Review of a minibinder against the GspE N-terminal domain-containing protein from Spirochaetota

The starting design is an 89-residue helical minibinder, modelled against a type II secretion system protein GspE N-terminal domain-containing protein from Spirochaetota. All structures and binding outcomes here come from computation, not measurement.

Target sequence: MGSTAKPTERIGEFLVRIGALTSVQADEVLAAQRKQPGKLFGELAIELGFINDEAVNRYLEAKDKGENLNNG

Starting design: SMKRRVARKLIRYSRRLRRLTTSKRHRRILTRIIRLVKRDVKTMSEKEFLFFAIDITAILIYVATGKDVKGKEAAALLAALKALLKELQ

Modelled complex:
């Protein structure tokens, strides 16, 4: 909890940071979330069609690299 | 522990999706997910892993809702994935 930037980073911010969503797409998901506050950001991104194979591959590559940073 | 329980579910659901999908690209994605989950449950803190698990569950839902996955088994798996996503939030 103390570090909210990394372990509690909102999924939308992470996806934009690694290039899986554009900032405009992330804003649209947030707007939809305000209308459906019981739904998670990721659920809405999928429903809106913003998640695709390219975004998934970028995300997974970023997670793979994050683990490998300590191999250095 | 909770991260180990969640990891086992993610691996099981990923393997079921891998058997169900007609997409070679999605099978490669699912294989990579399984490898990452097995590695990261050992190396991430419980909190970090559970945030990672939210992301992975969303990806599995994405794959499960695609046109390359059909049938009653796929619908049951999708329901299980949505239930897991709710549990993790």
């Amino acid at each position: 909890m103390g570090s909210t930037a990394k372990p509690t980073e909102r999924i939308g911010e992470f996806l934009v940071r690694i290039g899986a969503l554009t900032s405009v797409q992330a804003d649209e998901v947030l707007a939809a979330q305000r209308k459906q506050p019981g739904k998670l950001f990721g659920e809405l991104a999928i429903e809106l069609g913003f998640i695709n194979d390219e975004a998934v591959n970028r995300y997974l590559e970023a997670k793979d690299k994050g683990e490998n940073l300590n191999n250095g | 522990s909770m991260k180990r329980r969640v990891a086992r579910k993610l691996i099981r659901y990923s393997r079921r999706l891998r058997r169900l999908t007609t997409s070679k690209r999605h099978r490669r994605i699912l294989t990579r997910i399984i490898r990452l989950v097995k590695r990261d449950v050992k190396t991430m803190s419980e909190k970090e892993f559970l945030f990672f698990a939210i992301d992975i569950t969303a990806i599995l839902i994405y794959v499960a809702t695609g046109k390359d996955v059909k049938g009653k088994e796929a619908a049951a798996l999708l329901a299980a994935l949505k239930a897991l996503l709710k549990e993790l939030q």

The binder's second helix lies along the target from Asp53 to Glu67. At one end, binder Arg25 and His26 engage target Asp53. In the middle, binder Ile29, Arg32, Ile33 and Leu36 cover a stretch centered on target Leu60. At the other end, binder Arg39 pairs with target Asp64, while binder Asp40 and Thr43 sit by target Glu67.

From the third helix, binder Phe52, Asp55 and Ile59 surround target Tyr59, and binder Tyr62 lies among target Ile46, Ile51, Asn52 and Val56. Binder Leu85, in the fourth helix, rests against target Leu40 and Glu43. Each variant changes one binder residue and is compared with the working design, the best one up to that point.

1. I33V is computed to be neutral. Binder Ile33, in the second helix, leans against target Leu60, and valine keeps that contact with one carbon fewer. Either branched hydrophobic side chain appears to cover the leucine adequately. The working design keeps Ile33.

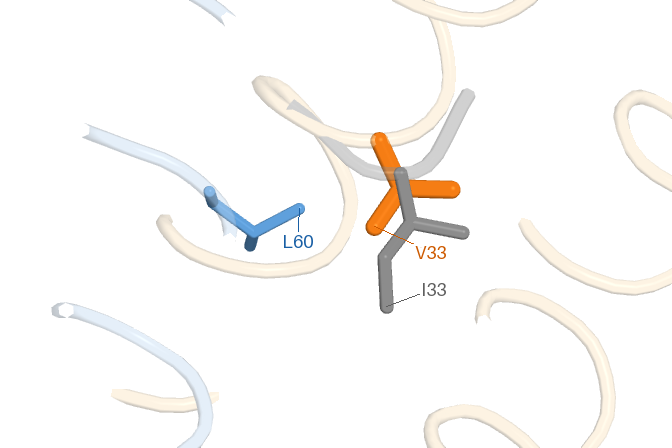
The I33V change beside target Leu60, with the old side chain in gray, the new one in orange and target residues in blue. Each close-up shows one of several predicted models, with close polar atoms joined by dashes; the text counts only contacts that most of the models share.

2. R25H makes no appreciable computed difference. Binder Arg25, also in the second helix, forms a salt bridge with target Asp53. Histidine stays against the aspartate but gives up the charge pairing, which suggests that the salt bridge contributes little. The change is not kept.

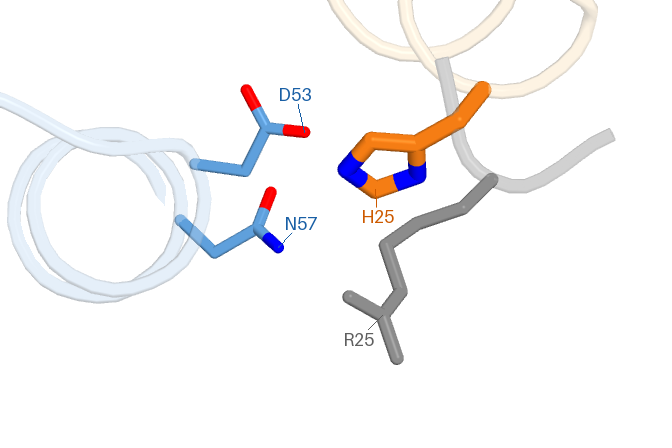
R25H with target Asp53 and Asn57.

3. Y62E is computed to be about even with the working design. Binder Tyr62, in the third helix, hydrogen-bonds to the backbone and side chain of target Asp53 and touches target Ile46, Ile51, Asn52 and Val56. Glutamate retains only the Ile46 contact. Elsewhere, binder Arg32 reaches target Glu61, and binder Asp55 trades its close contact with target Tyr59 for a hydrogen bond to the backbone of target Ile11. These gains may offset the loss, though the contacts do not settle it. Tyr62 stays.

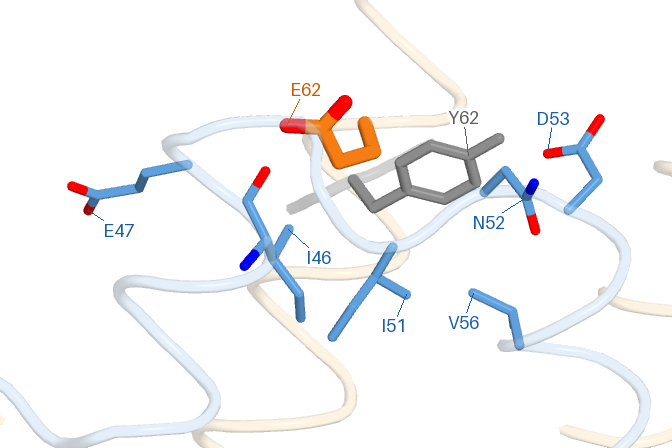
Y62E among target Ile46, Ile51, Asn52, Asp53 and Val56.

4. For Q89I, the computed effect is negligible. Gln89, the binder's last residue, only grazes target Leu40, and isoleucine makes similarly faint contact with target Gly38, Leu40 and Glu43. The bond from binder Asp55 to the target Ile11 backbone appears again. A hydrophobic side chain seems to find little to bury here, so the working design is unchanged.

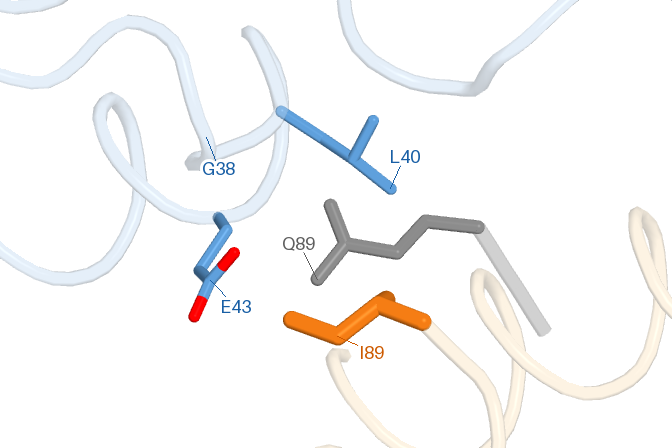
Q89I near target Gly38, Leu40 and Glu43.

5. R25Q is computed to be neutral as well. Glutamine loses the salt bridge and hardly reaches target Asp53. Together with the histidine variant, this indicates that binder position 25 does not need a positive charge, perhaps because binder His26 and Tyr62 also bond to that aspartate. Arg25 remains.

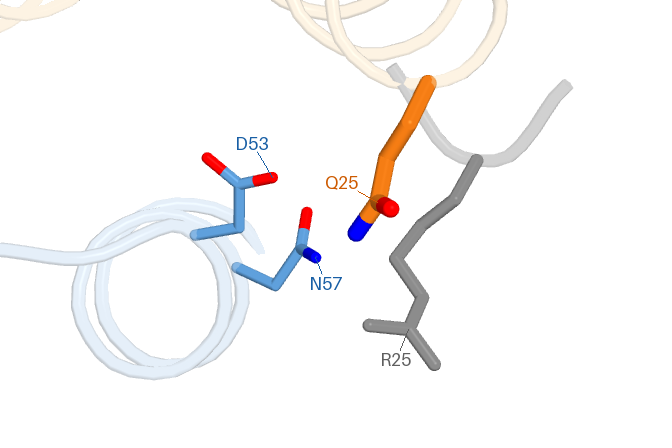
R25Q with target Asp53 and Asn57.

6. I59W is computed to be unfavorable. Binder Ile59, in the third helix, fits against target Val56 and Tyr59. Tryptophan keeps Val56 and hydrogen-bonds to target Asp53, but it leaves Tyr59 and the binder shifts on the target. Contacts form from binder Arg32, Asp40 and Ile54 to target Glu61, Lys63 and Leu40, respectively. Meanwhile binder Arg25 loses its salt bridge, Ile29 leaves target Val56, and Arg39 releases the target Lys63 backbone. The indole is probably too large for this central site, and Ile59 is retained.

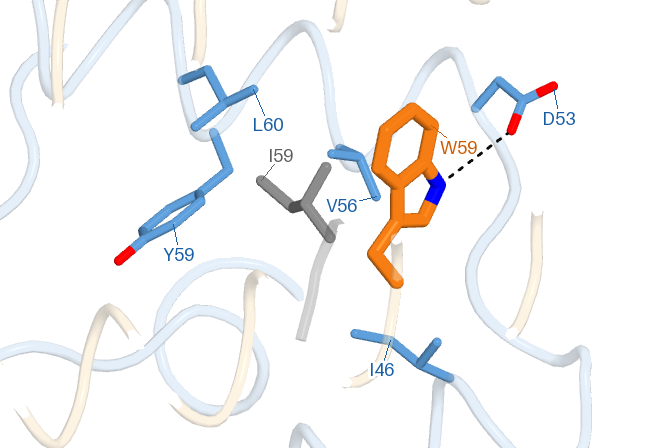
I59W with target Asp53, Val56, Tyr59 and Leu60.

7. With L85F, predicted binding stays about the same. Phenylalanine rests against target Leu40 and Glu43 just as binder Leu85 does from the fourth helix. The site evidently accepts a larger nonpolar group in this design without rewarding it. The working design keeps leucine.

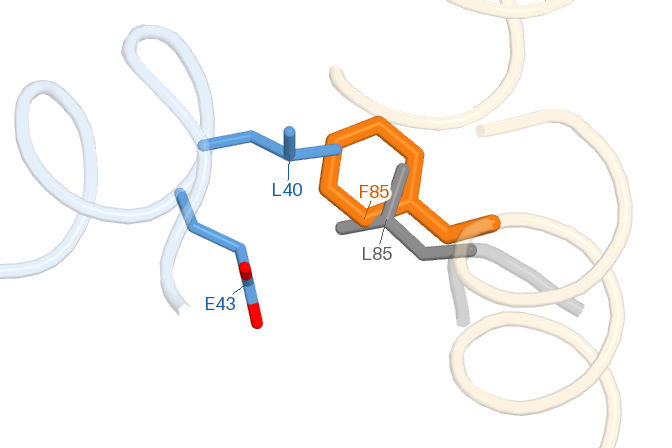
L85F against target Leu40 and Glu43.

8. I29W is computed to be neither favorable nor unfavorable. Binder Ile29, in the second helix, covers target Val56 and Asn57. Tryptophan extends that coverage to target Asp53 and Leu60 and adds a hydrogen bond to Asn57. However, binder Arg32 and Leu36 come away from Leu60, and Leu36 also leaves target Asp64. The ring seems to gain contact at its neighbors' expense, and it is not adopted.

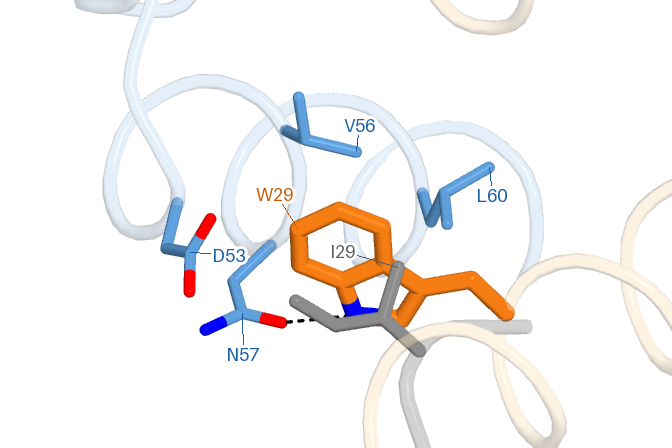
I29W over target Asp53, Val56, Asn57 and Leu60.

9. D40S is computed to be favorable. Binder Asp40, late in the second helix, places a negative charge close to target Glu67. Serine is small and uncharged and only brushes the glutamate, so relief of repulsion is the likely benefit. Binder Arg39 moves its hydrogen bond from the target Lys63 backbone to target Asn68, binder Met44 meets target Pro7, and binder Asp55 bonds to the target Ile11 backbone. D40S enters the working design.

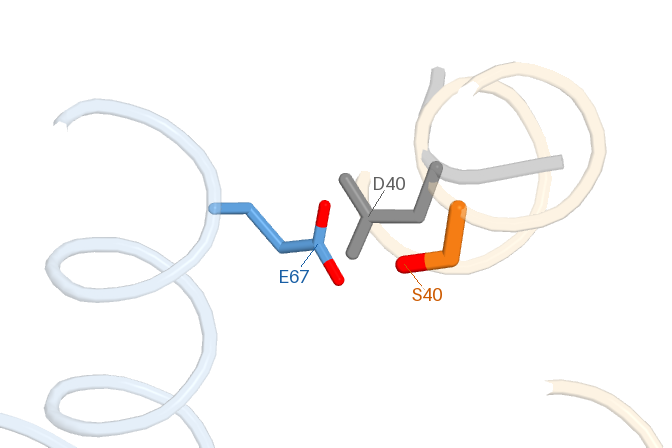
D40S beside target Glu67.

10. S40K, made on that new working design, is computed to be unfavorable. Lysine hydrogen-bonds to the backbone of target Lys63, whereas serine has only a light contact with target Glu67. Binder Met44 loses target Pro7, and binder Asp55 loses its salt bridge to target Arg10 and its bond to the Ile11 backbone. The long side chain may disturb how the binder sits against the target's N-terminal segment. Ser40 stays.

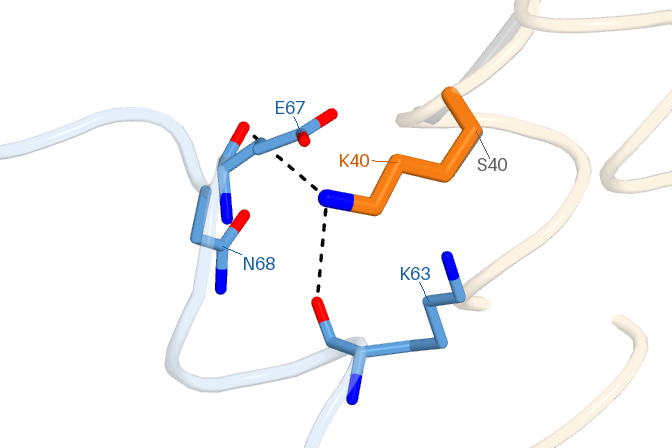
S40K with target Lys63, Glu67 and Asn68, the old binder laid onto the new pose.

11. Q89K is computed to be a favorable change. In the current model, the binder's terminal glutamine hydrogen-bonds to target Glu43. Lysine makes this a salt bridge, lays its chain along target Leu40 and bonds to the backbone of target Gly38. Binder Arg32 also gains a hydrogen bond to target Asn57. A long side chain with a charged tip plausibly serves both the nonpolar and polar parts of this site, which isoleucine cannot. The working design becomes D40S+Q89K.

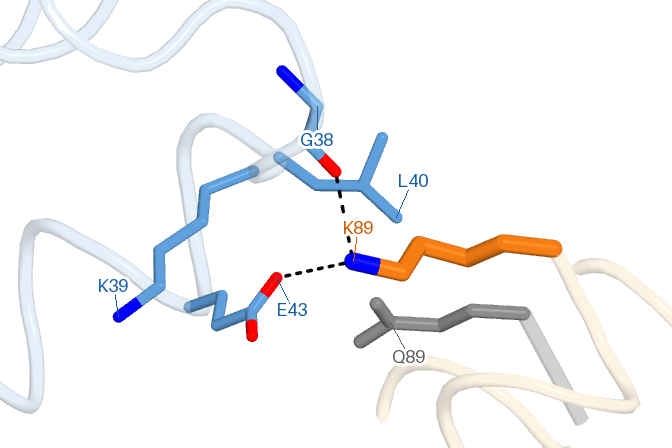
Q89K with target Gly38, Lys39, Leu40 and Glu43.

12. Y62I is computed to be strongly unfavorable. Isoleucine keeps target Ile46 but gives up the tyrosine's contacts with target Asn52 and Val56 and all hydrogen bonding to target Asp53. Binder Leu85 also leaves target Glu43. Glutamate lost much the same local contacts at no computed cost, so those losses alone do not explain the result. That variant gained contacts elsewhere and was made on the starting design, and either difference could matter. Tyr62 is kept.

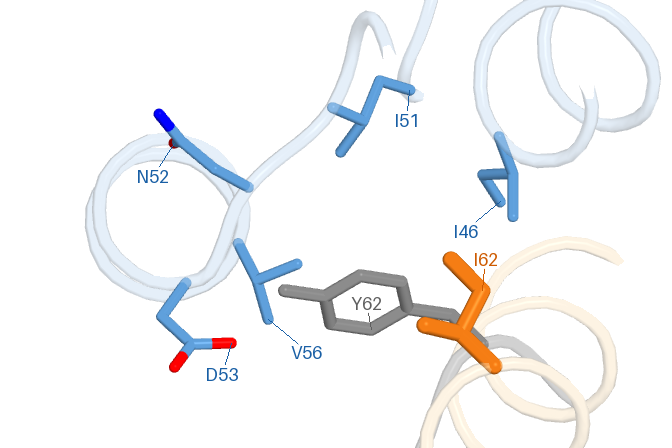
Y62I among target Ile46, Ile51, Asn52, Asp53 and Val56.

13. For R32E, the computed outcome is unfavorable. Binder Arg32, midway along the second helix, now hydrogen-bonds to target Asn57 and forms a salt bridge with target Glu61. Glutamate holds no stable contact with the target, and binder Leu36 loses its contact with target Lys63. A negative charge facing this acidic helix is probably repelled. The working design retains Arg32.

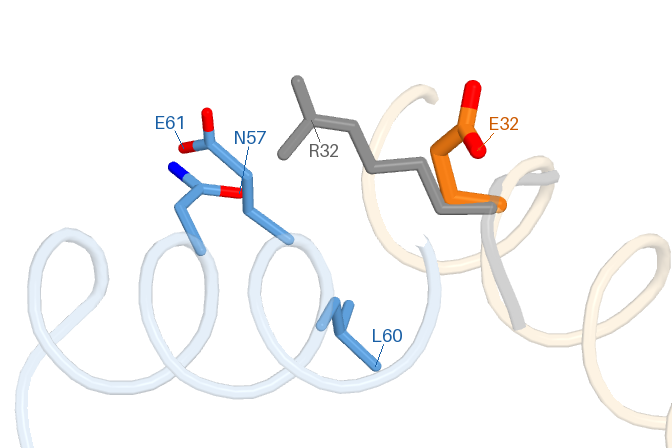
R32E facing target Asn57, Leu60 and Glu61.

14. S40K, this time with Lys89 present, is again computed to be unfavorable. Binder Ser40 hydrogen-bonds to target Glu67 in this model. Lysine forms a salt bridge with it and bonds to the target Lys63 backbone, but binder Met44 loses Glu67 and binder Phe51 loses target Arg10. Even with the charges paired, the larger side chain seems to cost more nearby than it gains. Serine remains.

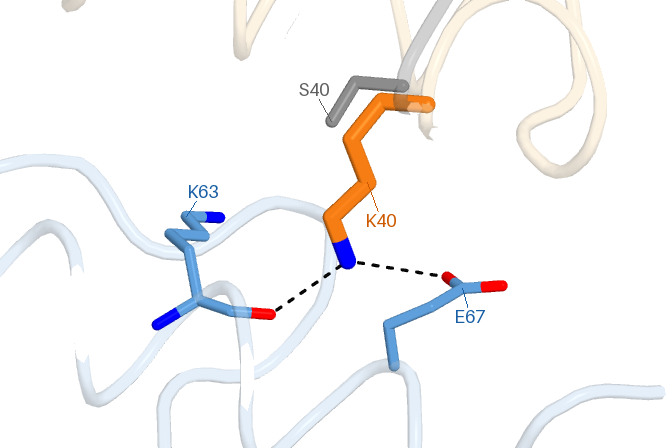
S40K with target Lys63 and Glu67.

15. I54Q is computed to be favorable. Binder Ile54, in the third helix, makes only marginal contact with target Arg10 and Leu40. Glutamine hydrogen-bonds to the arginine and settles against the leucine, although the contacts from binder Met44 to target Glu67 and from binder Phe51 to Arg10 drop away. Its greater reach and polar amide probably suit this mixed surface better. The working design is now D40S+I54Q+Q89K.

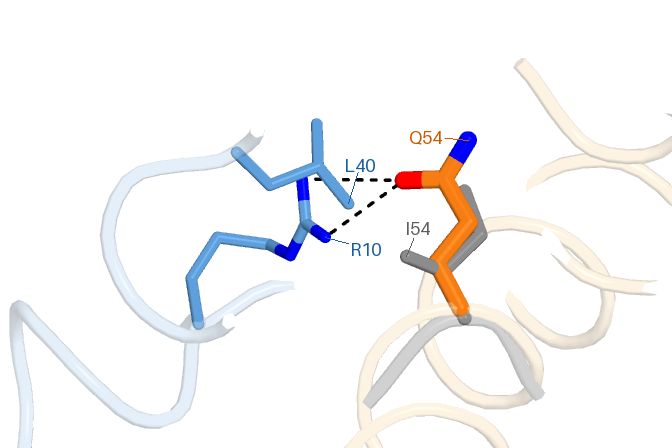
I54Q with target Arg10 and Leu40.

16. L85Y is computed to be unfavorable by a wide margin. Binder Leu85 sits against target Glu43, which tyrosine scarcely contacts, and binder Lys89 loses its salt bridge to that same glutamate. Phenylalanine was tolerated before Lys89 was introduced, so ring size alone is not a sufficient explanation. The added hydroxyl, or a ring competing with the lysine for room, may be responsible. Leu85 stays.

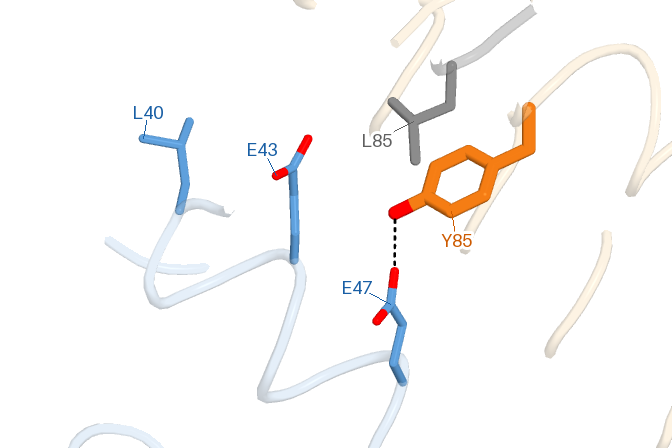
L85Y near target Leu40, Glu43 and Glu47.

17. F51L is computed to be favorable. Binder position 51, in the third helix, has only a glancing contact with target Arg10 as either phenylalanine or leucine, so the contacts do not account for the gain. A smaller side chain might leave more room around the arginine, but that is conjecture. F51L joins the working design.

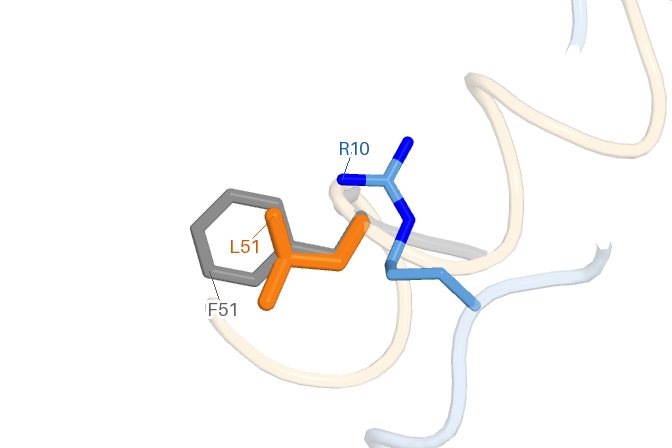
F51L beside target Arg10.

18. R32Q comes out neutral in the computation. Glutamine gives up binder Arg32's hydrogen bond to target Asn57 and lies against target Leu60 instead, while binder Ile29 loses contact with target Asp53. Set beside the glutamate variant, this suggests that avoiding a negative charge here matters more than supplying a positive one. Arg32 is retained.

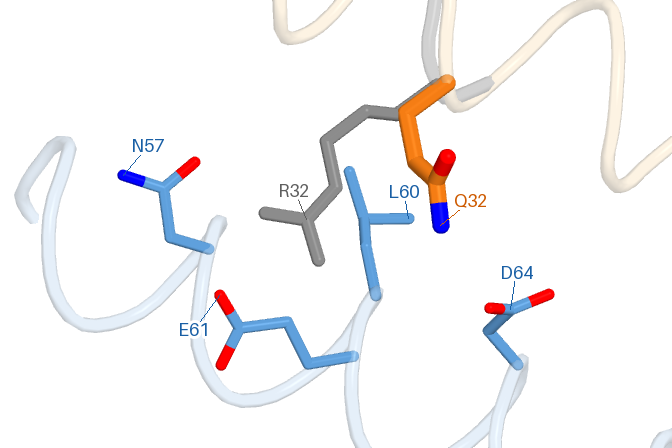
R32Q with target Asn57, Leu60, Glu61 and Asp64.

The best design overall is D40S+F51L+I54Q+Q89K. It is computed to be far more favorable than the starting design, and its interface is predicted with confidence.

Final design: SMKRRVARKLIRYSRRLRRLTTSKRHRRILTRIIRLVKRSVKTMSEKEFLLFAQDITAILIYVATGKDVKGKEAAALLAALKALLKELK

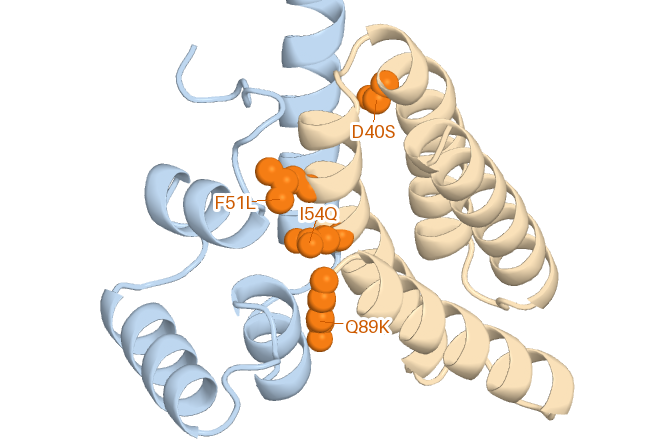
The final complex, with the target in pale blue, the binder in pale orange and the side chains that differ from the start as orange spheres.

The predictions favor a binder that covers target Ile11, Val56, Tyr59 and Leu60 with moderately sized hydrophobic side chains, here binder Ile29, Ile33 and Ile59. Extra bulk brings no computed benefit: tryptophan is neutral at binder position 29 and unfavorable at 59. Tyrosine is the safest choice at binder position 62, where it spans target Ile46 and Val56 and bonds to Asp53. Isoleucine there is strongly disfavored, although glutamate is tolerated in the starting design.

The computed gains lie around that center. Binder position 40 does best with small, uncharged serine beside target Glu67, in preference to aspartate or lysine. Near target Arg10, the models favor glutamine at binder position 54 and leucine at 51, alongside binder Asp55, which pairs with the arginine and bonds to the target Ile11 backbone. Target Gly38, Leu40 and Glu43 are best served by lysine at binder position 89, with leucine at 85 and no tyrosine there.

Along the target's acidic helix, binder Arg39 and Thr43 keep their polar contacts with Asp64 and Glu67, though neither is varied here. Binder positions 25 and 32 can give up their positive charge at no predicted cost. What the predictions advise against is an acidic side chain at binder position 32 or 40, or a larger residue whose own new contacts displace those of its neighbors.